The residue that most sets this site apart is an arginine on a helix of the target, the divergent AAA domain protein from Lachnospiraceae. It offers a positive charge and a long greasy stem on the same face, so a binder can meet it with acid and with aromatic rings.

Target sequence: MPINADNLSKSADKVSKNADNLSAQYRLILNYVKENKKITSHQAELLLKVKQRRAREILSKMTQSGMLKKQGAYRSTIYVMNDRM

Starting antibody Fv, heavy and light variable domains: VH: DVQLVESGGGLVQPGGSLRLSCTVSGISLSSTDMTWVRQAPGKGLEYIGYISTGGSTYYADSVKGRFTISKDTSKNTVYLQMNSLRAEDTAVYYCARQLGLMYATPLWGQGTLVTVSS VL: DIQMTQSPSTLSASVGDRVTITCQSSQNLGDSNYLSWYQQKPGKAPKLLIYWADFPLSGVPSRFSGSGSGTEFTLTISSLQPDDFATYYCAGARSTPLFTFGQGTKLEIK

Computed backbone of the complex, before any changes:
């Protein structure tokens, strides 16, 4: 379906709402890390009330953007604040 | 660590053109959004433009049609092409890293001065 | 387009004072409150202090705090220090990467 002014407006609303939801999730994770020094994917799963795959996806996006740093590997993976944003 | 260094500022006559560069080190331009902000002497900050990781650009109305933002990922450099310059374009020009969902700029260069005067 | 209006334009205060700077947006900034606060000293680039209205950047002294939602936002310095002499800017955004700076508040230490 081609994008026009009406469809673009509705599409922009959807994109804005999704970004707002993701920003809220980022904020929860960053607050957790500030208080607890680190977060694991399991802790993010519980904090955000999402499945583990989604929690890992969110943490990966935050790491890619530079908000977090990933340390360790596999079962020892943690995420900490990136103080060099 | 991430650094941003602006260059290319100087004196230019009204109606002239100038290209500014922002060289980025410590991260790839493919992983960050970049912003240009200017500040006229003794005045406030003015957002002038943005380039996304994917190369999409947005401009403030005050410069739209005269300024163009581009980047060369192989040189890890963002450019600001300024055409049809006017006296009111006289300012220190900053490049800054913008983090998408932050809607804020946690990292700024030192700025480069552009003076538009006859 | 979003307009950001700061007040006051100039504020004089003494070391140890609690100071509050306000920023009003022409539009509701939404649930995520994409509002940020910057500090700038003469001859230097601005520094980000607060984003998402009330989230401090890592390393920002705890005396700095942000609050507010919708259209009205505040930056508070709980106990003013000599290093806090500067000009402060807010910047607001809603649904695009573009954001608008307020006109600035010059904080002068009495």
């Amino acid at each position: 379906m081609p994008i026009n002014a009406d469809n673009l407006s509705k599409s922009a609303d959807k994109v804005s709402k999704n970004a707002d939801n993701l920003s809220a999730q980022y904020r929860l994770i960053l607050n957790y890390v500030k208080e607890n020094k680190k977060i694991t994917s399991h802790q993010a799963e519980l904090l955000l009330k999402v499945k583990q795959r989604r929690a890992r996806e969110i943490l990966s996006k935050m790491t890619q953007s530079g908000m977090l740093k990933k340390q360790g590997a596999y079962r020892s993976t943690i995420y900490v604040m990136n103080d060099r944003m | 660590d991430v650094q941003l260094v602006e260059s290319g500022g100087g004196l230019v006559q009204p109606g002239g053109s100038l290209r500014l560069s922002c060289t980025v080190s410590g991260i790839s331009l493919s992983s960050t959004d970049m912003t240009w902000v200017r500040q006229a002497p003794g005045k406030g900050l003015e957002y002038i433009g943005y380039i996304s990781t994917g190369g999409s650009t947005y401009y403030a109305d005050s410069v739209k049609g005269r300024f163009t933002i581009s980047k060369d990922t192989s040189k890890n450099t963002v450019y600001l092409q300024m055409n049809s310059l006017r006296a009111e374009d006289t300012a220190v020009y900053y490049c800054a890293r913008q983090l998408g969902l932050m809607y804020a700029t946690p990292l700024w260069g030192q700025g480069t001065l552009v003076t538009v005067s006859s | 387009d979003i307009q950001m209006t700061q007040s006051p334009s100039t504020l004089s205060a003494s070391v140890g004072d609690r100071v509050t700077i306000t920023c009003q947006s022409s539009q509701n900034l939404g649930d995520s409150n994409y509002l940020s606060w910057y500090q700038q000293k003469p001859g230097k680039a601005p520094k980000l202090l607060i984003y998402w209205a009330d989230f401090p950047l890592s390393g920002v002294p705890s005396r700095f705090s942000g609050s507010g939602s919708g259209t009205e936002f505040t930056l508070t310095i709980s106990s003013l220090q000599p290093d806090d002499f500067a000009t402060y800017y807010c910047a607001g955004a809603r649904s695009t990467p573009l954001f608008t700076f307020g006109q600035g508040t010059k904080l002068e230490i009495k």

Residues are numbered sequentially along each chain. Nobody has measured binding here: the structures and the effects described alike are a prediction model's output.

The arginine is Arg27. In the starting design, light Asp54 forms a salt bridge with it, while light Trp52 and Phe55 pack against it and its neighbour Leu30. Nearby, heavy Leu101 sits among Ala19, Leu22 and Tyr26, and light Tyr34 hydrogen-bonds to Asp20 and Ser23. At the other edge, heavy Leu99 and Met102 cover Met85, and heavy Asp1 pairs with Arg84.

The first trial makes three replacements, heavy Ser31→Gly / light Tyr34→Gln / light Phe55→Tyr. Ser31, in CDR-H1, lies only near target Gln64; Tyr34, in CDR-L1, bonds to Asp20 and Ser23; Phe55, in CDR-L2, packs on Arg27, Leu30, Asn31 and Lys34. Predicted affinity falls, and the starting design stays in place. Tyr55 keeps its predecessor's packing and adds a hydrogen bond to Asn31, but Gln34 holds no steady contact. The loss of the tyrosine's contacts may outweigh that gain, though the three changes cannot be separated.

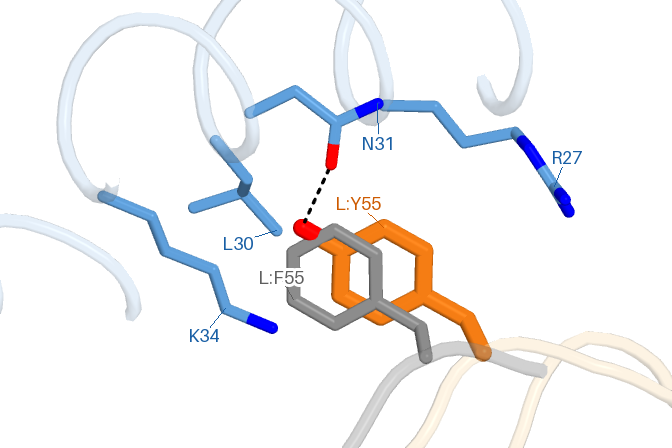
Close-up of light Phe55→Tyr, with the old side chain in gray, the new one in orange and target residues Arg27, Leu30, Asn31 and Lys34 in blue. Here and below, any dashes link polar atoms that lie close in one sampled model; only those that persist from model to model count as bonds in the text.

The second trial tests light Pro97→Tyr alone. Pro97, in CDR-L3, has no steady contact with the target. By the score the variant is level with the best design so far, which is kept. Tyr97 finds no steady partner either, which fits the lack of change.

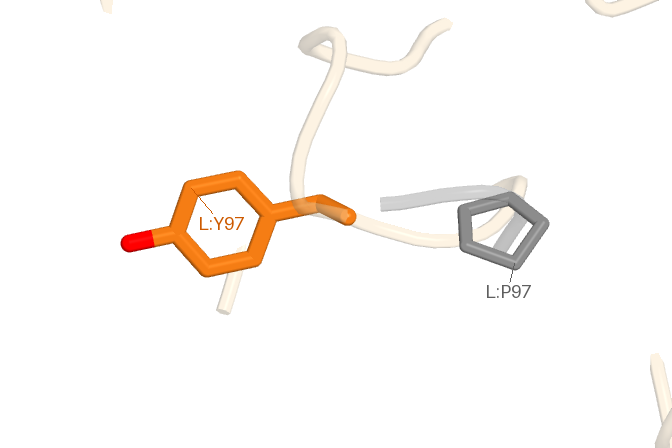
Close-up of light Pro97→Tyr, the old binder laid onto the new pose, with no target residue close enough to be drawn.

Next comes heavy Leu101→Gly, in CDR-H3, where the leucine packs on Ala19, Leu22 and Tyr26. The replacement is predicted to weaken binding severely, and it is dropped. The model no longer places the glycine with confidence. Glycine has no side chain to fill this greasy spot, which probably explains the loss.

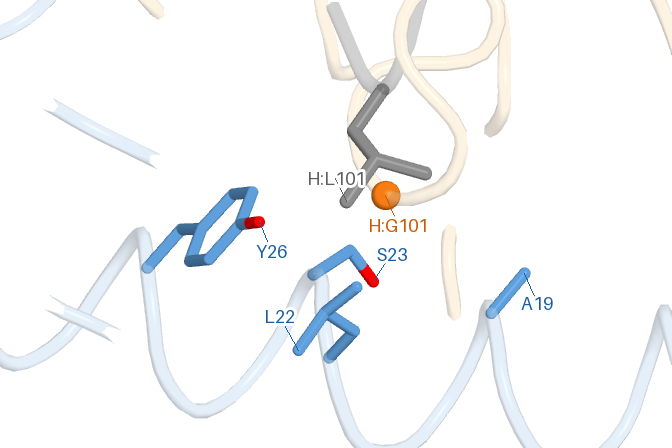
Close-up of heavy Leu101→Gly, with target residues Ala19, Leu22, Ser23 and Tyr26.

Two positions earlier in the same loop, the fourth trial makes the replacement heavy Leu99→Ile. Leu99 packs on Met85. The modelled interaction gets stronger, and Ile99 is carried forward. The isoleucine still packs on Met85; elsewhere, light Trp52 gains packing on Met67 but loses its backbone hydrogen bond to Arg27. These mixed contacts do not clearly explain the gain.

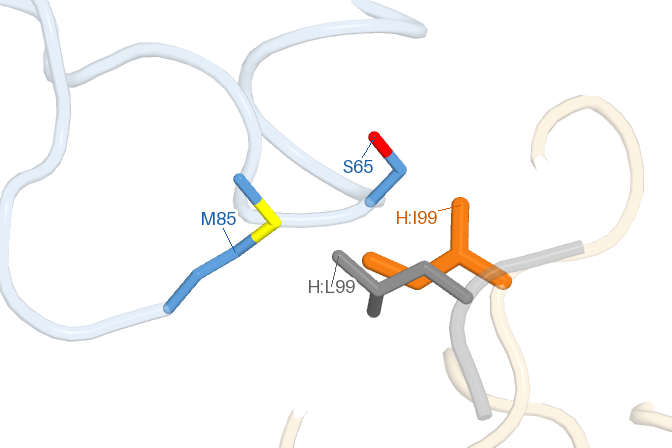
Close-up of heavy Leu99→Ile, with target residues Ser65 and Met85.

The fifth trial, now built on Ile99, combines heavy Ser31→Ile / heavy Leu101→Gly. Ser31 is again only close to Gln64, and Leu101 fills the space by Ala19, Leu22 and Tyr26. The pair is far inferior by the score, so the best design so far stands. Ile31 does pack on Gln64, and the backbone of Gly101 bonds to Ser23, but the pose shifts: Ile99 comes off Met85 and light Phe55 off Arg27. As before, the missing leucine side chain is a likely cause, even if Ile31 could contribute.

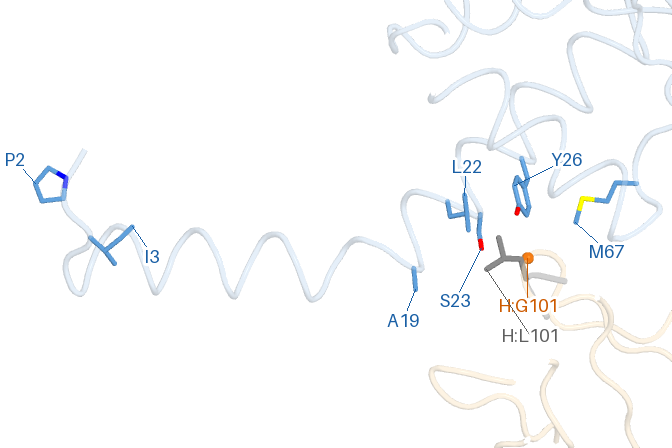
Close-up of heavy Leu101→Gly, with target residues Pro2, Ile3, Ala19, Leu22, Ser23, Tyr26 and Met67.

The sixth trial joins light Pro56→Leu / light Pro97→Tyr. Pro56, in CDR-L2, lies just within reach of Lys34, and Pro97 has no steady contact. The pair is predicted to improve binding, and both replacements are kept. The backbone of Leu56 now bonds to Lys34, and the backbone of heavy Leu101 to Ser23, while Trp52 leaves Met67; Tyr97 still touches nothing steadily. Since Tyr97 alone made no difference on the starting design, Leu56 may matter more, but the background has changed and the pair was not split.

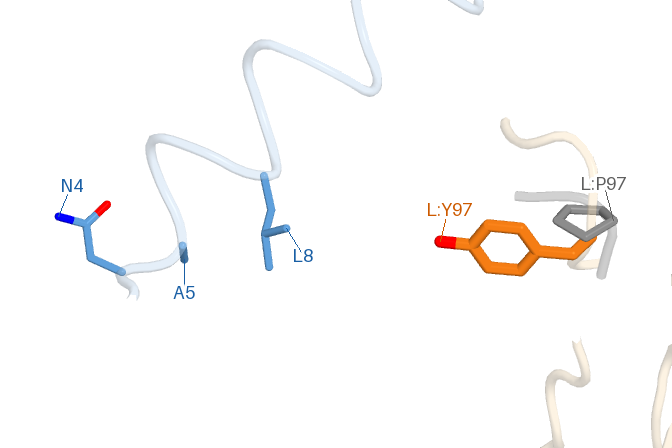
Close-up of light Pro97→Tyr, with target residues Asn4, Ala5 and Leu8.

The seventh trial brings heavy Tyr59→Lys / light Ser95→Thr / light Thr96→Tyr, in CDR-H2 and CDR-L3. None of the three old residues has a steady contact. Predicted affinity rises, and the set is adopted. Lys59 still touches nothing steadily, Thr95 comes close to Ala12 and Lys14, and Tyr96 to Leu8. The pose also shifts so that heavy Tyr50 and Ser56 pack on Leu8 and the backbone of Thr57 bonds to Leu8's backbone. Covering this exposed greasy residue may account for the gain, but no single replacement can claim it.

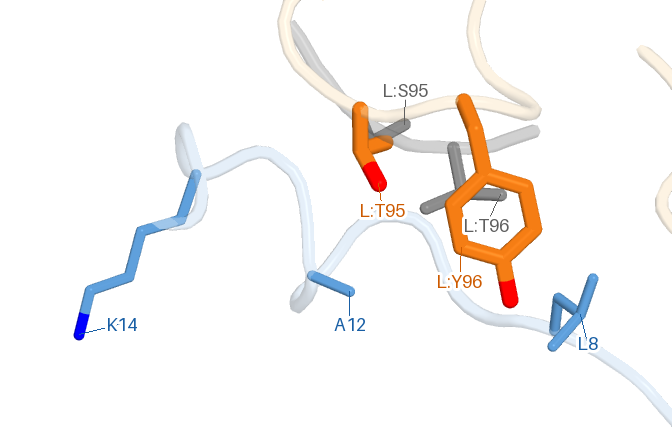
Close-up of light Ser95→Thr and Thr96→Tyr, the old binder laid onto the new pose, with target residues Leu8, Ala12 and Lys14.

The eighth trial returns to CDR-L1 with light Tyr34→Glu. In the best design so far, Tyr34 bonds to Asp20, Ser23 and the backbone of Ala19, and packs on Ser23. The replacement is predicted to impair binding badly and goes no further. Glu34 packs on Val15 instead, and light Ser32 loses its bond to the backbone of Asp20. The new acid sits close to Asp20, so repulsion between like charges is a plausible reason.

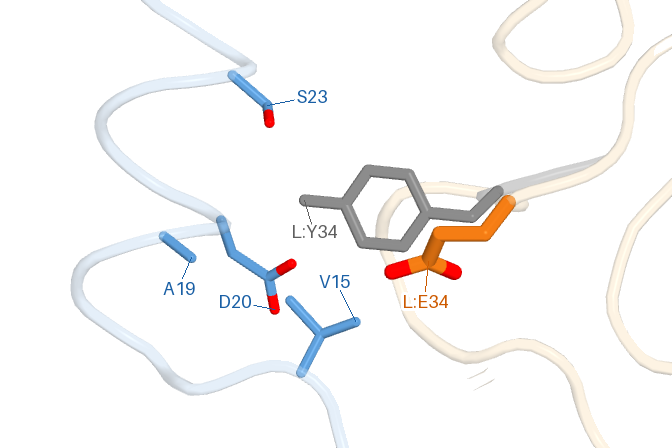
Close-up of light Tyr34→Glu, with target residues Val15, Ala19, Asp20 and Ser23.

The ninth trial pairs light Trp52→Lys / light Leu98→Arg. Trp52, in CDR-L2, packs on Ser23, Tyr26, Arg27, Leu30 and Met67, and its backbone bonds to Arg27; Leu98, in CDR-L3, packs on Lys10 and Asp13. The modelled interaction gets much weaker, and the best design so far is unchanged. Neither new residue is placed with confidence. Both bring positive charge towards basic target residues, Arg27 and Lys10, which probably hurts, but their shares are unknown.

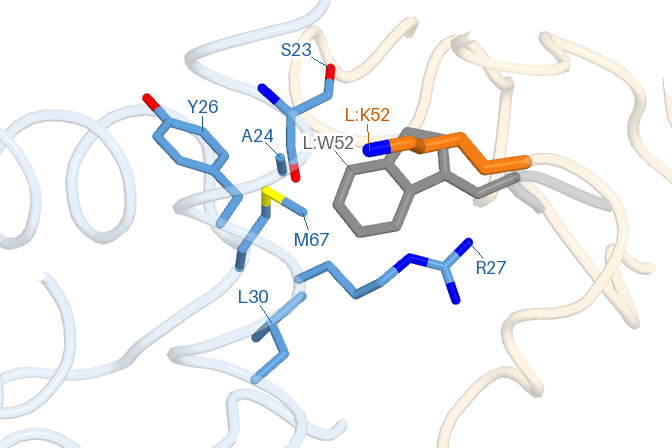
Close-up of light Trp52→Lys, the variant laid onto the earlier design's pose, with target residues Ser23, Ala24, Tyr26, Arg27, Leu30 and Met67.

In the tenth trial the replacements are heavy Leu101→Phe / light Asp31→Gly. Leu101 packs on Ala19, Leu22 and Tyr26, with its backbone bonded to Ser23; Asp31, in CDR-L1, bonds through its backbone to Asp20 while its acid lies near that residue's own. Predicted affinity falls steeply, and neither is retained. Both backbone bonds survive, but Phe101 gives up Ala19 and Leu22 for Ser65 and Met67. The larger ring may fit this spot poorly, although Gly31 cannot be ruled out as a cause.

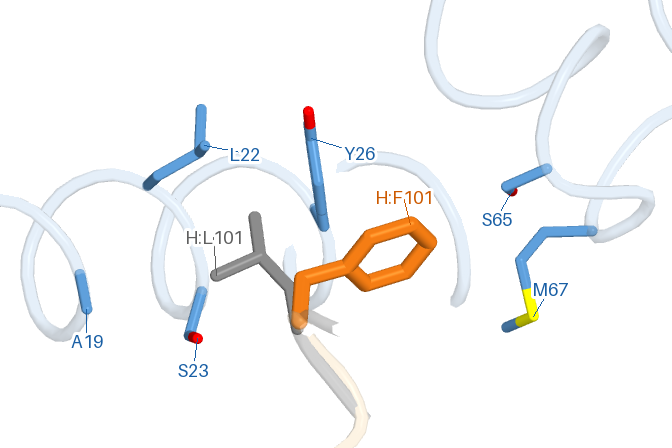
Close-up of heavy Leu101→Phe, with target residues Ala19, Leu22, Ser23, Tyr26, Ser65 and Met67.

The eleventh trial makes light Gly30→Tyr / light Tyr96→Phe. Gly30, in CDR-L1, sits close to Val15 and Asp20, and Tyr96 grazes Leu8. The double variant is far inferior by the score and is rejected. Tyr30 makes no steady contact and Phe96 merely stays near Leu8, while the pose shifts and heavy Tyr50, Ser56 and Thr57 all let go of Leu8. A bulky side chain in place of glycine may crowd the interface, but the pair leaves this open.

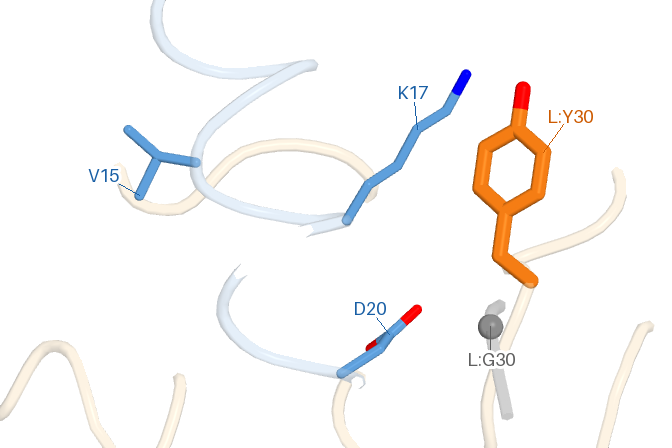
Close-up of light Gly30→Tyr, with target residues Val15, Lys17 and Asp20.

The twelfth trial tries light Gly30→Val / light Tyr97→Trp. Gly30 is as before, but Tyr97 now packs on Leu8 and bonds to the backbone of Ser9. Together they are predicted to weaken binding greatly, so the best design so far remains. Val30 packs on Ser16 and Trp97 on Pro2, and the same three heavy residues lose Leu8 as the pose shifts. The lost grip on Leu8 and Ser9 is a probable reason, whichever replacement causes it.

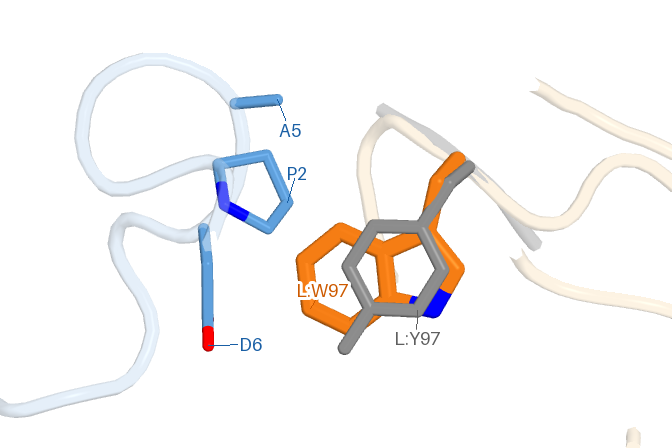
Close-up of light Tyr97→Trp, the old binder laid onto the new pose, with target residues Pro2, Ala5 and Asp6.

The thirteenth trial changes heavy Tyr50→Phe / light Asp54→Arg / light Phe55→Met. Tyr50 packs on Leu8, Asp54 holds Arg27 in a salt bridge, and Phe55 packs on Arg27, Leu30 and Lys34. The trio is predicted to impair binding heavily and is discarded. None of the new residues is confidently placed. Arg54 swaps attraction to Arg27 for repulsion, a likely contributor, though the other two changes are not cleared.

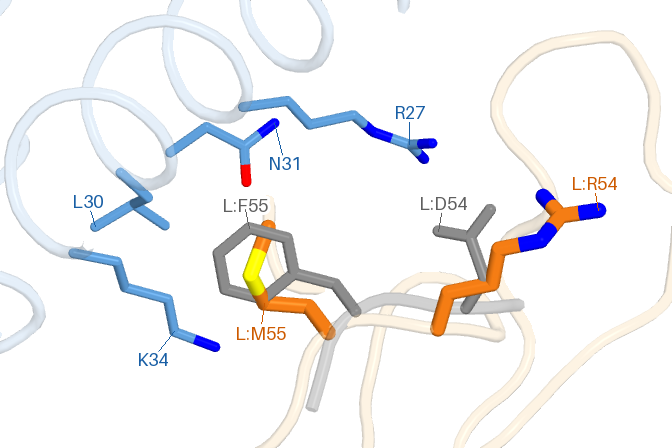
Close-up of light Phe55→Met and Asp54→Arg, with target residues Arg27, Leu30, Asn31 and Lys34.

The fourteenth trial combines heavy Pro106→Arg / light Tyr97→Val / light Leu98→Ala. Pro106, in CDR-H3, packs on Met85; Tyr97 holds Leu8 and Ser9; Leu98 packs on Lys10 and Asp13. The modelled interaction becomes far weaker, and all three are left out. Arg106 still packs on Met85, but Val97 and Ala98 reach nothing steadily, and heavy Tyr50, Thr57 and Tyr58 lose Leu8 in a shifted pose. The smaller light-chain side chains probably cover too little.

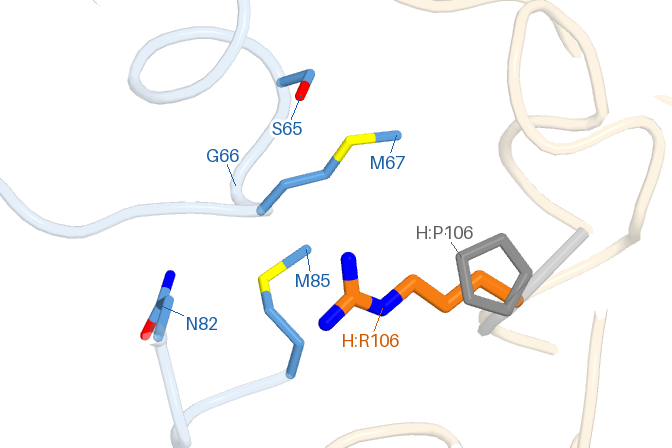
Close-up of heavy Pro106→Arg, with target residues Ser65, Gly66, Met67, Asn82 and Met85.

The fifteenth trial makes heavy Tyr58→Val / light Leu29→Val / light Ser32→Gln. Tyr58, in CDR-H2, packs on Leu8 and Lys10; Leu29 lies near Val15; Ser32 bonds to Asp20, including its backbone. Predicted affinity falls, and the best design so far is kept. Val58 holds Leu8 but not Lys10, Val29 has no steady contact, and Gln32 trades Asp20 for packing on Ser23 and Ala24 and a backbone bond to Arg27. Losing the polar hold on Asp20 may be costly, but the three effects are mixed.

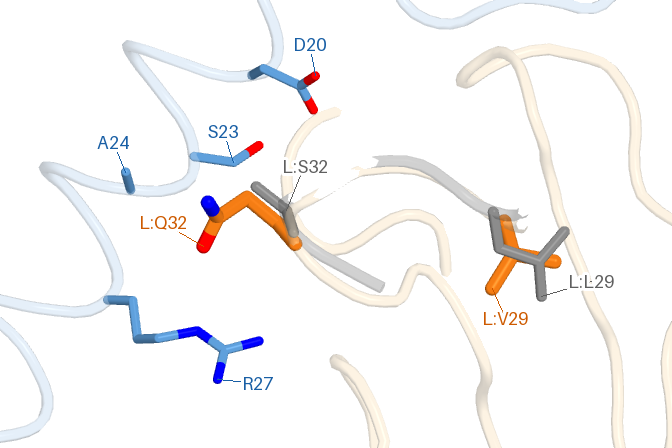
Close-up of light Ser32→Gln and Leu29→Val, with target residues Asp20, Ser23, Ala24 and Arg27.

The best design overall is therefore the one reached in the seventh trial. It carries heavy Leu99→Ile / heavy Tyr59→Lys / light Pro56→Leu / light Ser95→Thr / light Thr96→Tyr / light Pro97→Tyr, and its predicted affinity is far above that of the start.

Final heavy and light variable domains: VH: DVQLVESGGGLVQPGGSLRLSCTVSGISLSSTDMTWVRQAPGKGLEYIGYISTGGSTYKADSVKGRFTISKDTSKNTVYLQMNSLRAEDTAVYYCARQIGLMYATPLWGQGTLVTVSS VL: DIQMTQSPSTLSASVGDRVTITCQSSQNLGDSNYLSWYQQKPGKAPKLLIYWADFLLSGVPSRFSGSGSGTEFTLTISSLQPDDFATYYCAGARTYYLFTFGQGTKLEIK

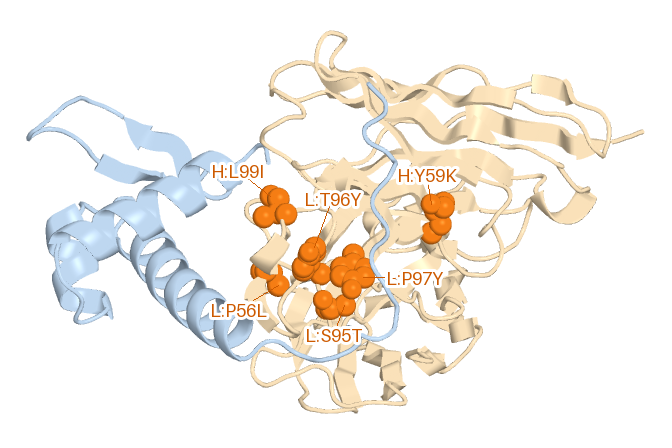
The whole final complex, with the target in pale blue, the binder in pale orange and the side chains that differ from the start as orange spheres.

What the predictions favor is a greasy centre ringed by matched polar and charged contacts. Heavy position 101 wants leucine: glycine fails alone and in company, and phenylalanine fares badly in a pair. Heavy 99 suits isoleucine, slightly reshaped from leucine, against Met85. Light 34 wants tyrosine beside Asp20 and Ser23; glutamate there is strongly disfavored, and glutamine appears only in a losing set. Around Arg27, the evidence supports keeping an aromatic at light 52 and 55 and an acid at 54, and avoiding added positive charge, though those replacements were never tested singly. Leu8 is best covered by heavy Tyr50, Ser56, Thr57 and Tyr58 with light Tyr97, whose value seems to depend on the pose. Light 98 appears to want a greasy side chain, light 32 a small polar one, and light 30 glycine, all judged from combined changes. At the edges, opposite charges are worth preserving: heavy Asp1 with Arg84, heavy Asp61 and light Asp1 with Lys10, and light Arg94 with Asp13.